The target is a lactadherin-like protein from the coral Montipora foliosa, and the sequence shown may be a single domain of it. The binder is a 72-residue minibinder. Everything said here about structure or binding is computed; none of it has been measured.

Target sequence: MSKPHVPYGTKRYRDREKQGDCIDWDLGMENGLIPYERITASSAYPSDQTRFGRLNDVRGSWCGHWEIANKYLQIDLQSLHVICAVSTQGHPAGHRWVKKYTLQSSIDNKRWTDYKENGLVKIFDGNNDGNTAKKNVLSNVLITRWLRFVVKDYYFEPCMRT

Starting binder sequence: MSNLLFRFLSNSSDENREELRLIAEALQAFVKKYGDLSPKRIENLLQQVKDQFDLTDEEYEQLKREFDLEAQ

The starting design sits with its first two helices against the target. From helix 1, the binder's Ala26 touches the target's Leu80, Leu27 touches Ile143, and Phe30 lies against Val82 and Cys84. From helix 2, Leu45 meets Val141, while Val49 and Phe53 meet Ile143. These are mostly contacts between nonpolar side chains. Two glutamines on helix 2 add polar contacts: the side chains of Gln48 and Gln52 hydrogen-bond to the target's backbone at Val141 and Ile143.

The edges are more polar. Tyr34, near the end of helix 1, rests on the target's Ile23, and Asp36, in the loop that follows, touches Tyr13. In the binder's N-terminal loop, Arg7 lies against the target's Arg111, placing two positive charges close together. Both chains have an Ile23 and a Leu27, so watch which protein is meant.

Each variant below is compared with the running best, which at first is this starting design.

### Variant 1: Tyr34Gln

Tyr34Gln, near the end of helix 1, is predicted to boost binding, and it becomes the running best. Tyr34 packs against the target's Ile23. Gln34 keeps that contact and adds a side-chain hydrogen bond to the Ile23 backbone. The pose shifts, bringing the binder's Lys33 against Asp24 but costing Gln52 its packing on Ile143. Glutamine is slimmer and more flexible than tyrosine, which may suit this loop better than a rigid aromatic ring.

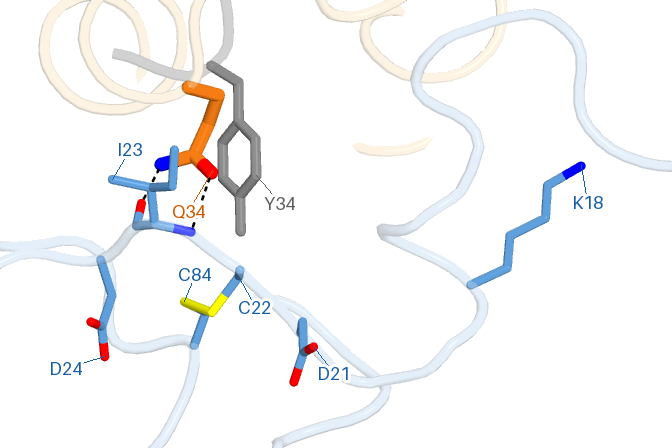
Close-up of Tyr34Gln with the old side chain in gray, the new one in orange and the target's residues, including Asp21, Cys22, Ile23 and Asp24, in blue. Throughout, dashed lines are the polar contacts of just the one model drawn; the discussion ignores those that don't recur across predictions.

### Variant 2: Asn3Glu and Ala26Phe

Asn3Glu, in the N-terminal loop, and Ala26Phe, on helix 1, together rank far worse, so the running best stays. Asn3 only grazes the target's Arg111, and Glu3 makes no lasting contact. Phe26 gains a good deal, reaching His81, Val82 and Ile143 as well as Leu80. Yet the pose shifts: Phe30 loses Cys84, Lys33 loses Asp24, and Gln34 loses its hydrogen bond to the Ile23 backbone. Perhaps phenylalanine is too bulky for a place that alanine fills, but the pair cannot be separated.

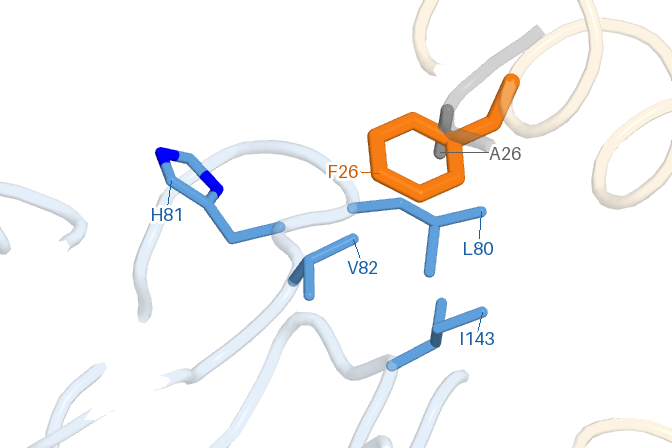
Close-up of Ala26Phe with the target's Leu80, His81, Val82 and Ile143.

### Variant 3: Leu27Gln and Gln34Lys

Leu27Gln and Gln34Lys, both on helix 1, are together expected to reduce affinity strongly, and the running best is kept. Before the change, Leu27 packs on the target's Ile143, and Gln34 both touches Ile23 and hydrogen-bonds to its backbone. The model is not sure how this variant sits, so its new contacts cannot be read. Placing a polar glutamine opposite a nonpolar isoleucine is a plausible cause, but the share owed to Lys34 is unknown.

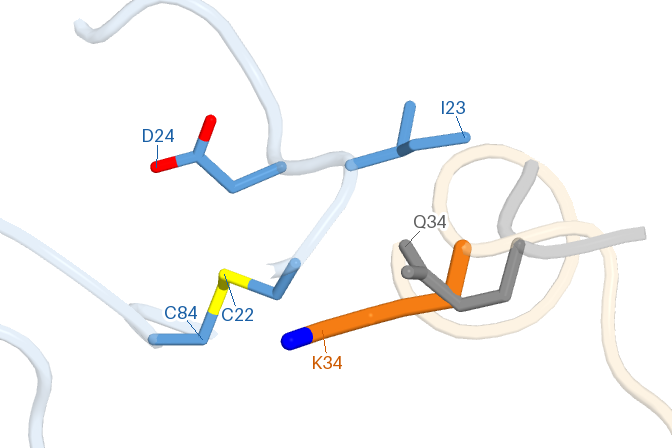
Close-up of Gln34Lys, with the variant laid onto the earlier design's pose, near the target's Cys22, Ile23, Asp24 and Cys84.

### Variant 4: Gln34Pro

For Gln34Pro, at the same helix 1 position, the predicted effect is negative, and the mutation is not carried forward. Gln34's packing and hydrogen bond at the target's Ile23 disappear, leaving Pro34 with only a glancing touch on Arg16. As the pose shifts, Phe8 leaves Ile107 and Lys33 leaves Asp24, while Arg41 comes to rest on Glu17. Proline's short, rigid ring probably cannot reach the loop as glutamine's longer side chain does.

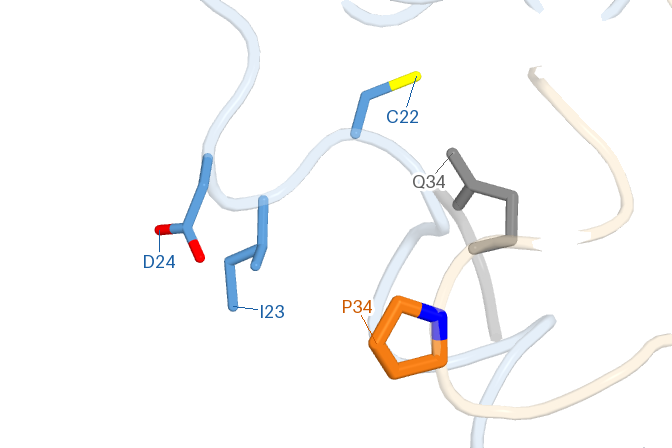
Close-up of Gln34Pro with the target's Cys22, Ile23 and Asp24.

### Variant 5: Gln34Met

Gln34Met is predicted to be neutral, so the running best does not change. Met34 moves from the target's Ile23 to Gln19 and gives up the hydrogen bond. Phe8 also loses Ile107, and Lys33 loses Asp24. The contacts alone do not explain why so many losses cost so little. They do warn against crediting glutamine's advantage over tyrosine to its hydrogen bond alone; methionine, like glutamine, is long and flexible.

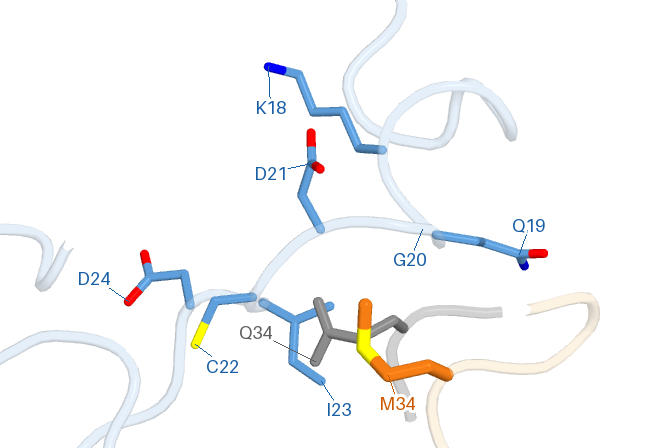
Close-up of Gln34Met with the target's Gln19, Asp21, Ile23 and neighboring residues.

### Variant 6: Ala29Glu and Val49Leu

Ala29Glu on helix 1 and Val49Leu on helix 2 together rank worse, and neither is kept. Residue 29 has no lasting target contact before or after. Residue 49 packs on the target's Ile143 either way. There are even gains nearby, as Leu37 touches Asp21 and Arg41 forms a salt bridge with it. Nothing in these contacts accounts for the poorer ranking, and the two mutations cannot be told apart.

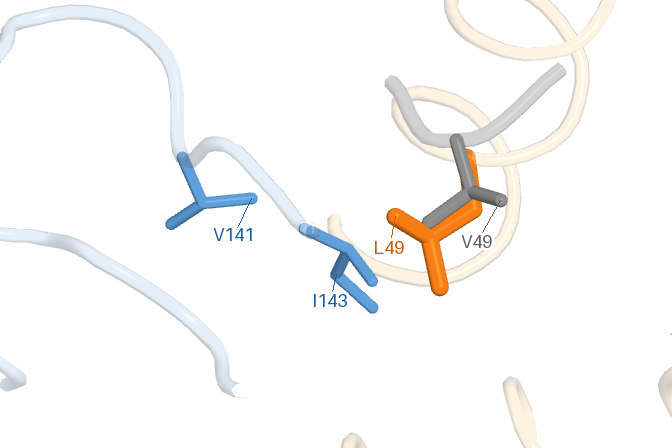
Close-up of Val49Leu with the target's Val141 and Ile143.

### Variant 7: Ser2Asp and Glu59Val

Ser2Asp, in the N-terminal loop, and Glu59Val, on helix 3, are together predicted to diminish binding, so the running best stands. Ser2 brushes the target's Arg111, whereas Asp2 makes no steady contact; residue 59 has none in either form. The pose shifts, with Gln52 gaining Ile143 and Lys33 losing Asp24. That last loss also occurs in the neutral Gln34Met, so it is a weak explanation, and the cause stays open.

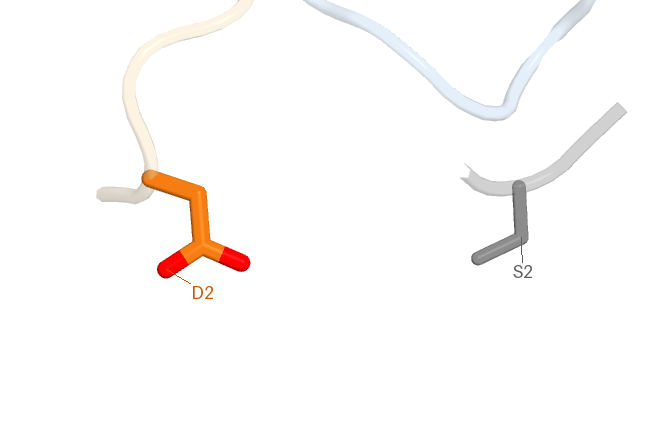
Close-up of Ser2Asp, with the old binder laid onto the new pose and no target residue close enough to be drawn.

### Variant 8: Met1Phe and Phe30Gly

Met1Phe, at the N-terminus, and Phe30Gly, on helix 1, are together predicted to be deleterious, and the running best is retained. Residue 1 touches nothing steadily in either form. Phe30 packs on the target's Val82 and Cys84, and Gly30 leaves both uncovered. The pose shifts too, costing Phe8 its contact with Ile107, Lys33 its contact with Asp24, and Gln34 its hydrogen bond. Losing a large nonpolar side chain from a nonpolar patch is the likeliest reason, though Phe1 is not ruled out.

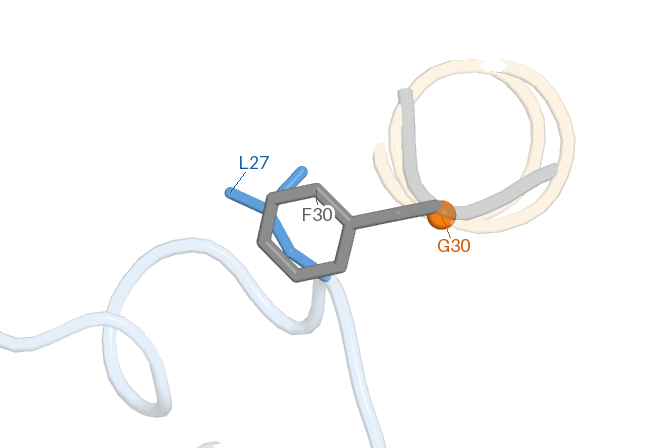
Close-up of Phe30Gly, with the old binder laid onto the new pose, near the target's Leu27.

### Variant 9: Leu4Asn and Leu5Arg

Leu4Asn and Leu5Arg, neighbors in the N-terminal loop, are together expected to enhance affinity, and both are carried forward in a new running best. Leu4 only skims the target's Arg111 and Leu5 has no steady contact; neither replacement makes one. The gains lie elsewhere. Gln34 now packs on Asp21 and hydrogen-bonds to the Cys22 backbone, and Leu37 touches Asp21, while Phe8 loses Ile107. Polar side chains may simply suit a loop with little nonpolar contact, but how that leads to the distant gains is unclear, as is each mutation's share.

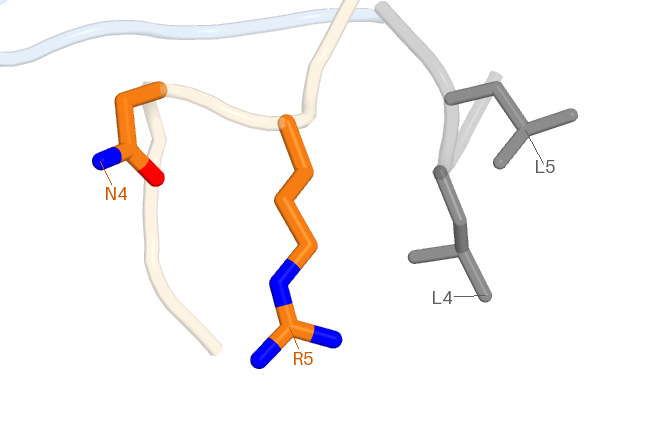
Close-up of Leu4Asn and Leu5Arg, with the old binder laid onto the new pose and no target residue close enough to be drawn.

### Variant 10: Asp36Glu and Arg41Gln

Asp36Glu, in the loop after helix 1, and Arg41Gln, on helix 2, together rank worse than the running best, which is unchanged. Residue 36 has no steady contact in either form. Arg41 forms a salt bridge with the target's Asp21; Gln41 only skims Glu17, and Leu37 also leaves Asp21. Glutamine carries no charge to pair with the aspartate, which probably matters here, although Glu36 could contribute.

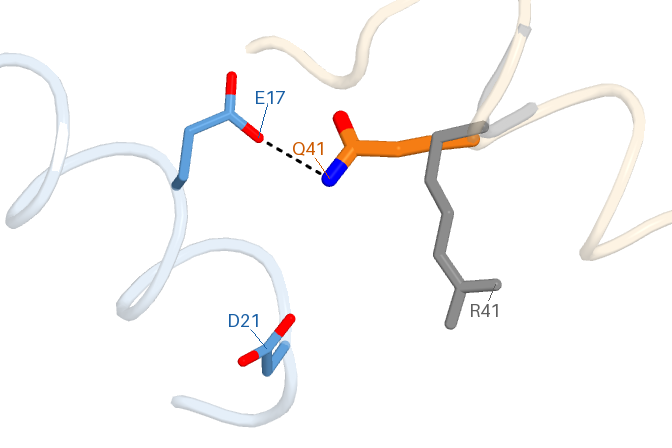
Close-up of Arg41Gln with the target's Glu17 and Asp21.

### Variant 11: Leu45Met

Leu45Met, on helix 2, is predicted to be neutral, so the running best remains as it was. Leucine and methionine both pack on the target's Val141, and no other contact changes. The two side chains are similar in size and both nonpolar, which fits the even result.

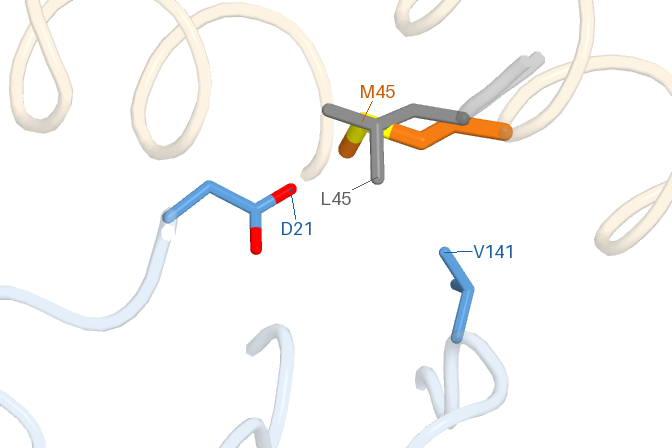
Close-up of Leu45Met with the target's Asp21 and Val141.

### Variant 12: Ser38Asn

Ser38Asn, in the loop before helix 2, is expected to reduce affinity, and serine is kept. Ser38 hydrogen-bonds to the target's Glu17, while Asn38 makes no steady contact. The hydrogen bond from Phe8's backbone to Arg111 is lost as well. Asparagine is also polar, so its larger size may be what spoils the fit.

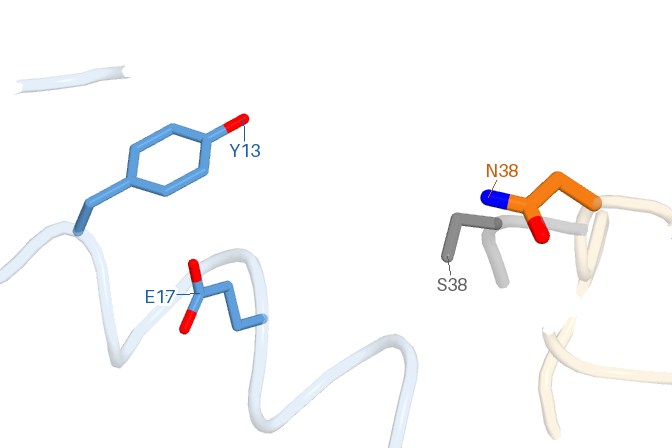
Close-up of Ser38Asn with the target's Tyr13 and Glu17.

### Variant 13: Ile23Leu and Lys33Arg

Ile23Leu and Lys33Arg, both on helix 1, together have a strongly negative predicted effect, and neither is adopted. The binder's Ile23 lightly touches the target's Leu80 and Ile143; Leu23 packs on both more fully. Lys33 has a salt bridge with Asp24, but Arg33 turns up against Trp25 instead. Phe8 regains Ile107 but loses Thr113 and its backbone hydrogen bond to Arg111, and Gln34 loses Asp21. Arginine keeps the positive charge but not its partner, which may hurt; the pair leaves the blame undivided.

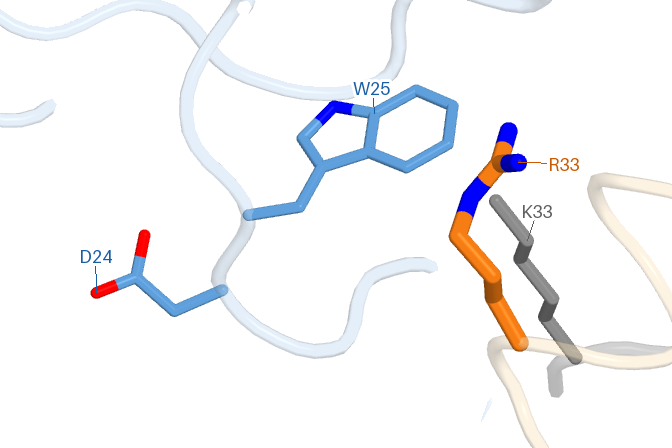
Close-up of Lys33Arg with the target's Asp24 and Trp25.

### Variant 14: Ile23Leu and Leu45Met

Ile23Leu on helix 1 and Leu45Met on helix 2 together rank far worse, and the running best holds. Leu23 packs on the target's Leu80 and Val82, and Met45 still packs on Val141, but the binder as a whole adopts a different pose. Since Leu45Met alone is predicted to be neutral, suspicion falls on Leu23, though this pair cannot prove it.

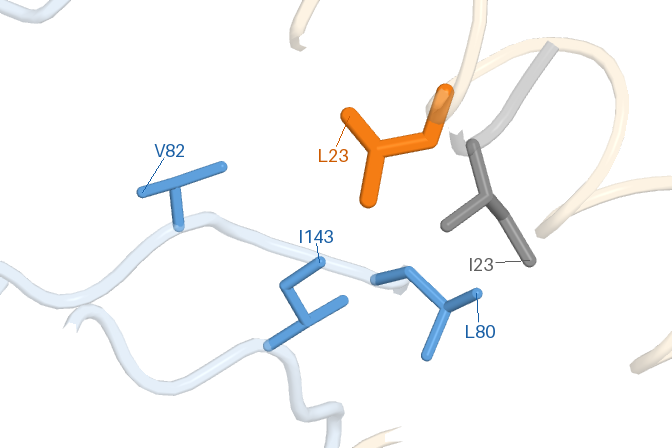
Close-up of Ile23Leu, with the old binder laid onto the new pose, near the target's Leu80, Val82 and Ile143.

### Variant 15: Ile23Leu

Ile23Leu by itself is predicted to be strongly deleterious, so isoleucine stays. Leu23 packs more fully on the target's Leu80 and Ile143 than Ile23 does, so the local contacts do not explain the drop. The visible losses are at Phe8, which gives up Thr113 and its backbone hydrogen bond to Arg111. Leucine matches isoleucine in size but branches differently, and that change of shape may be enough to disturb the pose.

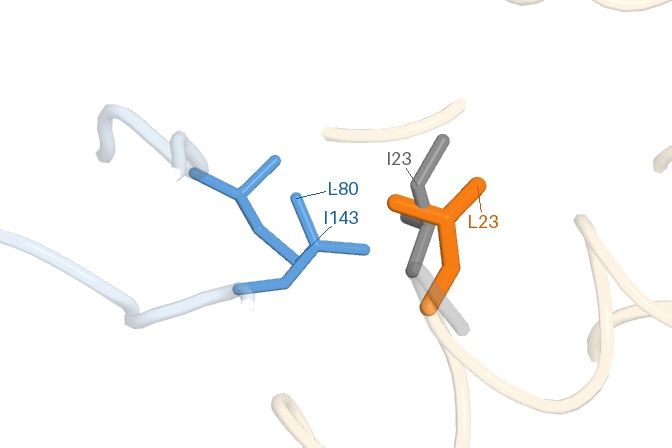
Close-up of Ile23Leu with the target's Leu80 and Ile143.

### Variant 16: Leu27Met and Gln34Pro

Leu27Met and Gln34Pro, both on helix 1, are together predicted to diminish binding greatly, and neither is kept. Met27 still packs on the target's Ile143. Pro34 touches nothing steadily, whereas Gln34 packs on Asp21 and Ile23, hydrogen-bonds through its side chain to the backbones of Cys22 and Ile23, and through its own backbone to Arg16. Lys33's salt bridge with Asp24 and Leu37's contact with Asp21 go too, though Phe8 gains Ile107. Proline's lack of reach again seems a likely cause, but Met27's part is not isolated.

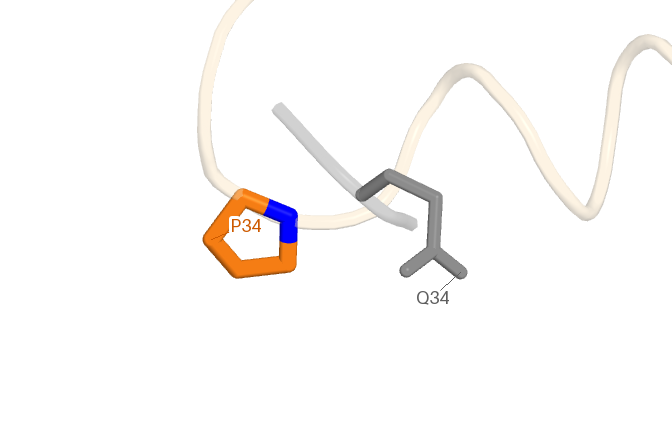
Close-up of Gln34Pro, with the old binder laid onto the new pose and no target residue close enough to be drawn.

### The overall best

The overall best is the design from Variant 9, carrying Leu4Asn, Leu5Arg and Tyr34Gln. It is predicted to bind far better than the starting design, and its modelled interface is confident.

Final binder sequence: MSNNRFRFLSNSSDENREELRLIAEALQAFVKKQGDLSPKRIENLLQQVKDQFDLTDEEYEQLKREFDLEAQ

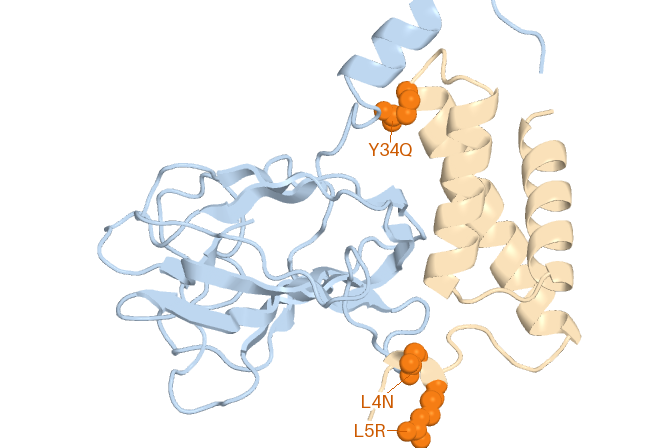
The whole final complex, with the target in pale blue, the binder in pale orange and the side chains that differ from the start as orange spheres.

### What this target wants from a binder

The predictions favor a nonpolar core flanked by polar and charged contacts. In the core, Leu27, Phe30, Leu45, Val49 and Phe53 cover the target's Val82, Cys84, Val141 and Ile143. Position 45 accepts leucine or methionine. Position 30 appears to need a large nonpolar side chain, though glycine was tried only alongside another mutation. Nearby, isoleucine at 23 is clearly favored over leucine, even though leucine makes more contact. Alanine at 26 looks safer than phenylalanine, with the same doubt about a paired change.

Around the target's Asp21 to Asp24 loop, the predictions favor a long, flexible side chain at position 34. Glutamine outranks tyrosine, methionine matches glutamine, and proline is best avoided. Positive charge at 33 and 41 suits Asp24 and Asp21, but the evidence comes from paired changes, and arginine at 33 was never tested alone. Serine at 38, beside Glu17, is preferred to asparagine. Gln48 and Gln52 hydrogen-bond to the target's backbone and are sensible to keep, though neither was varied.

In the N-terminal loop, asparagine and arginine at 4 and 5 are favored as a pair over two leucines. The broader lesson is that added contact is not a reliable guide: Leu23 and Phe26 both gain contacts in variants that rank far worse.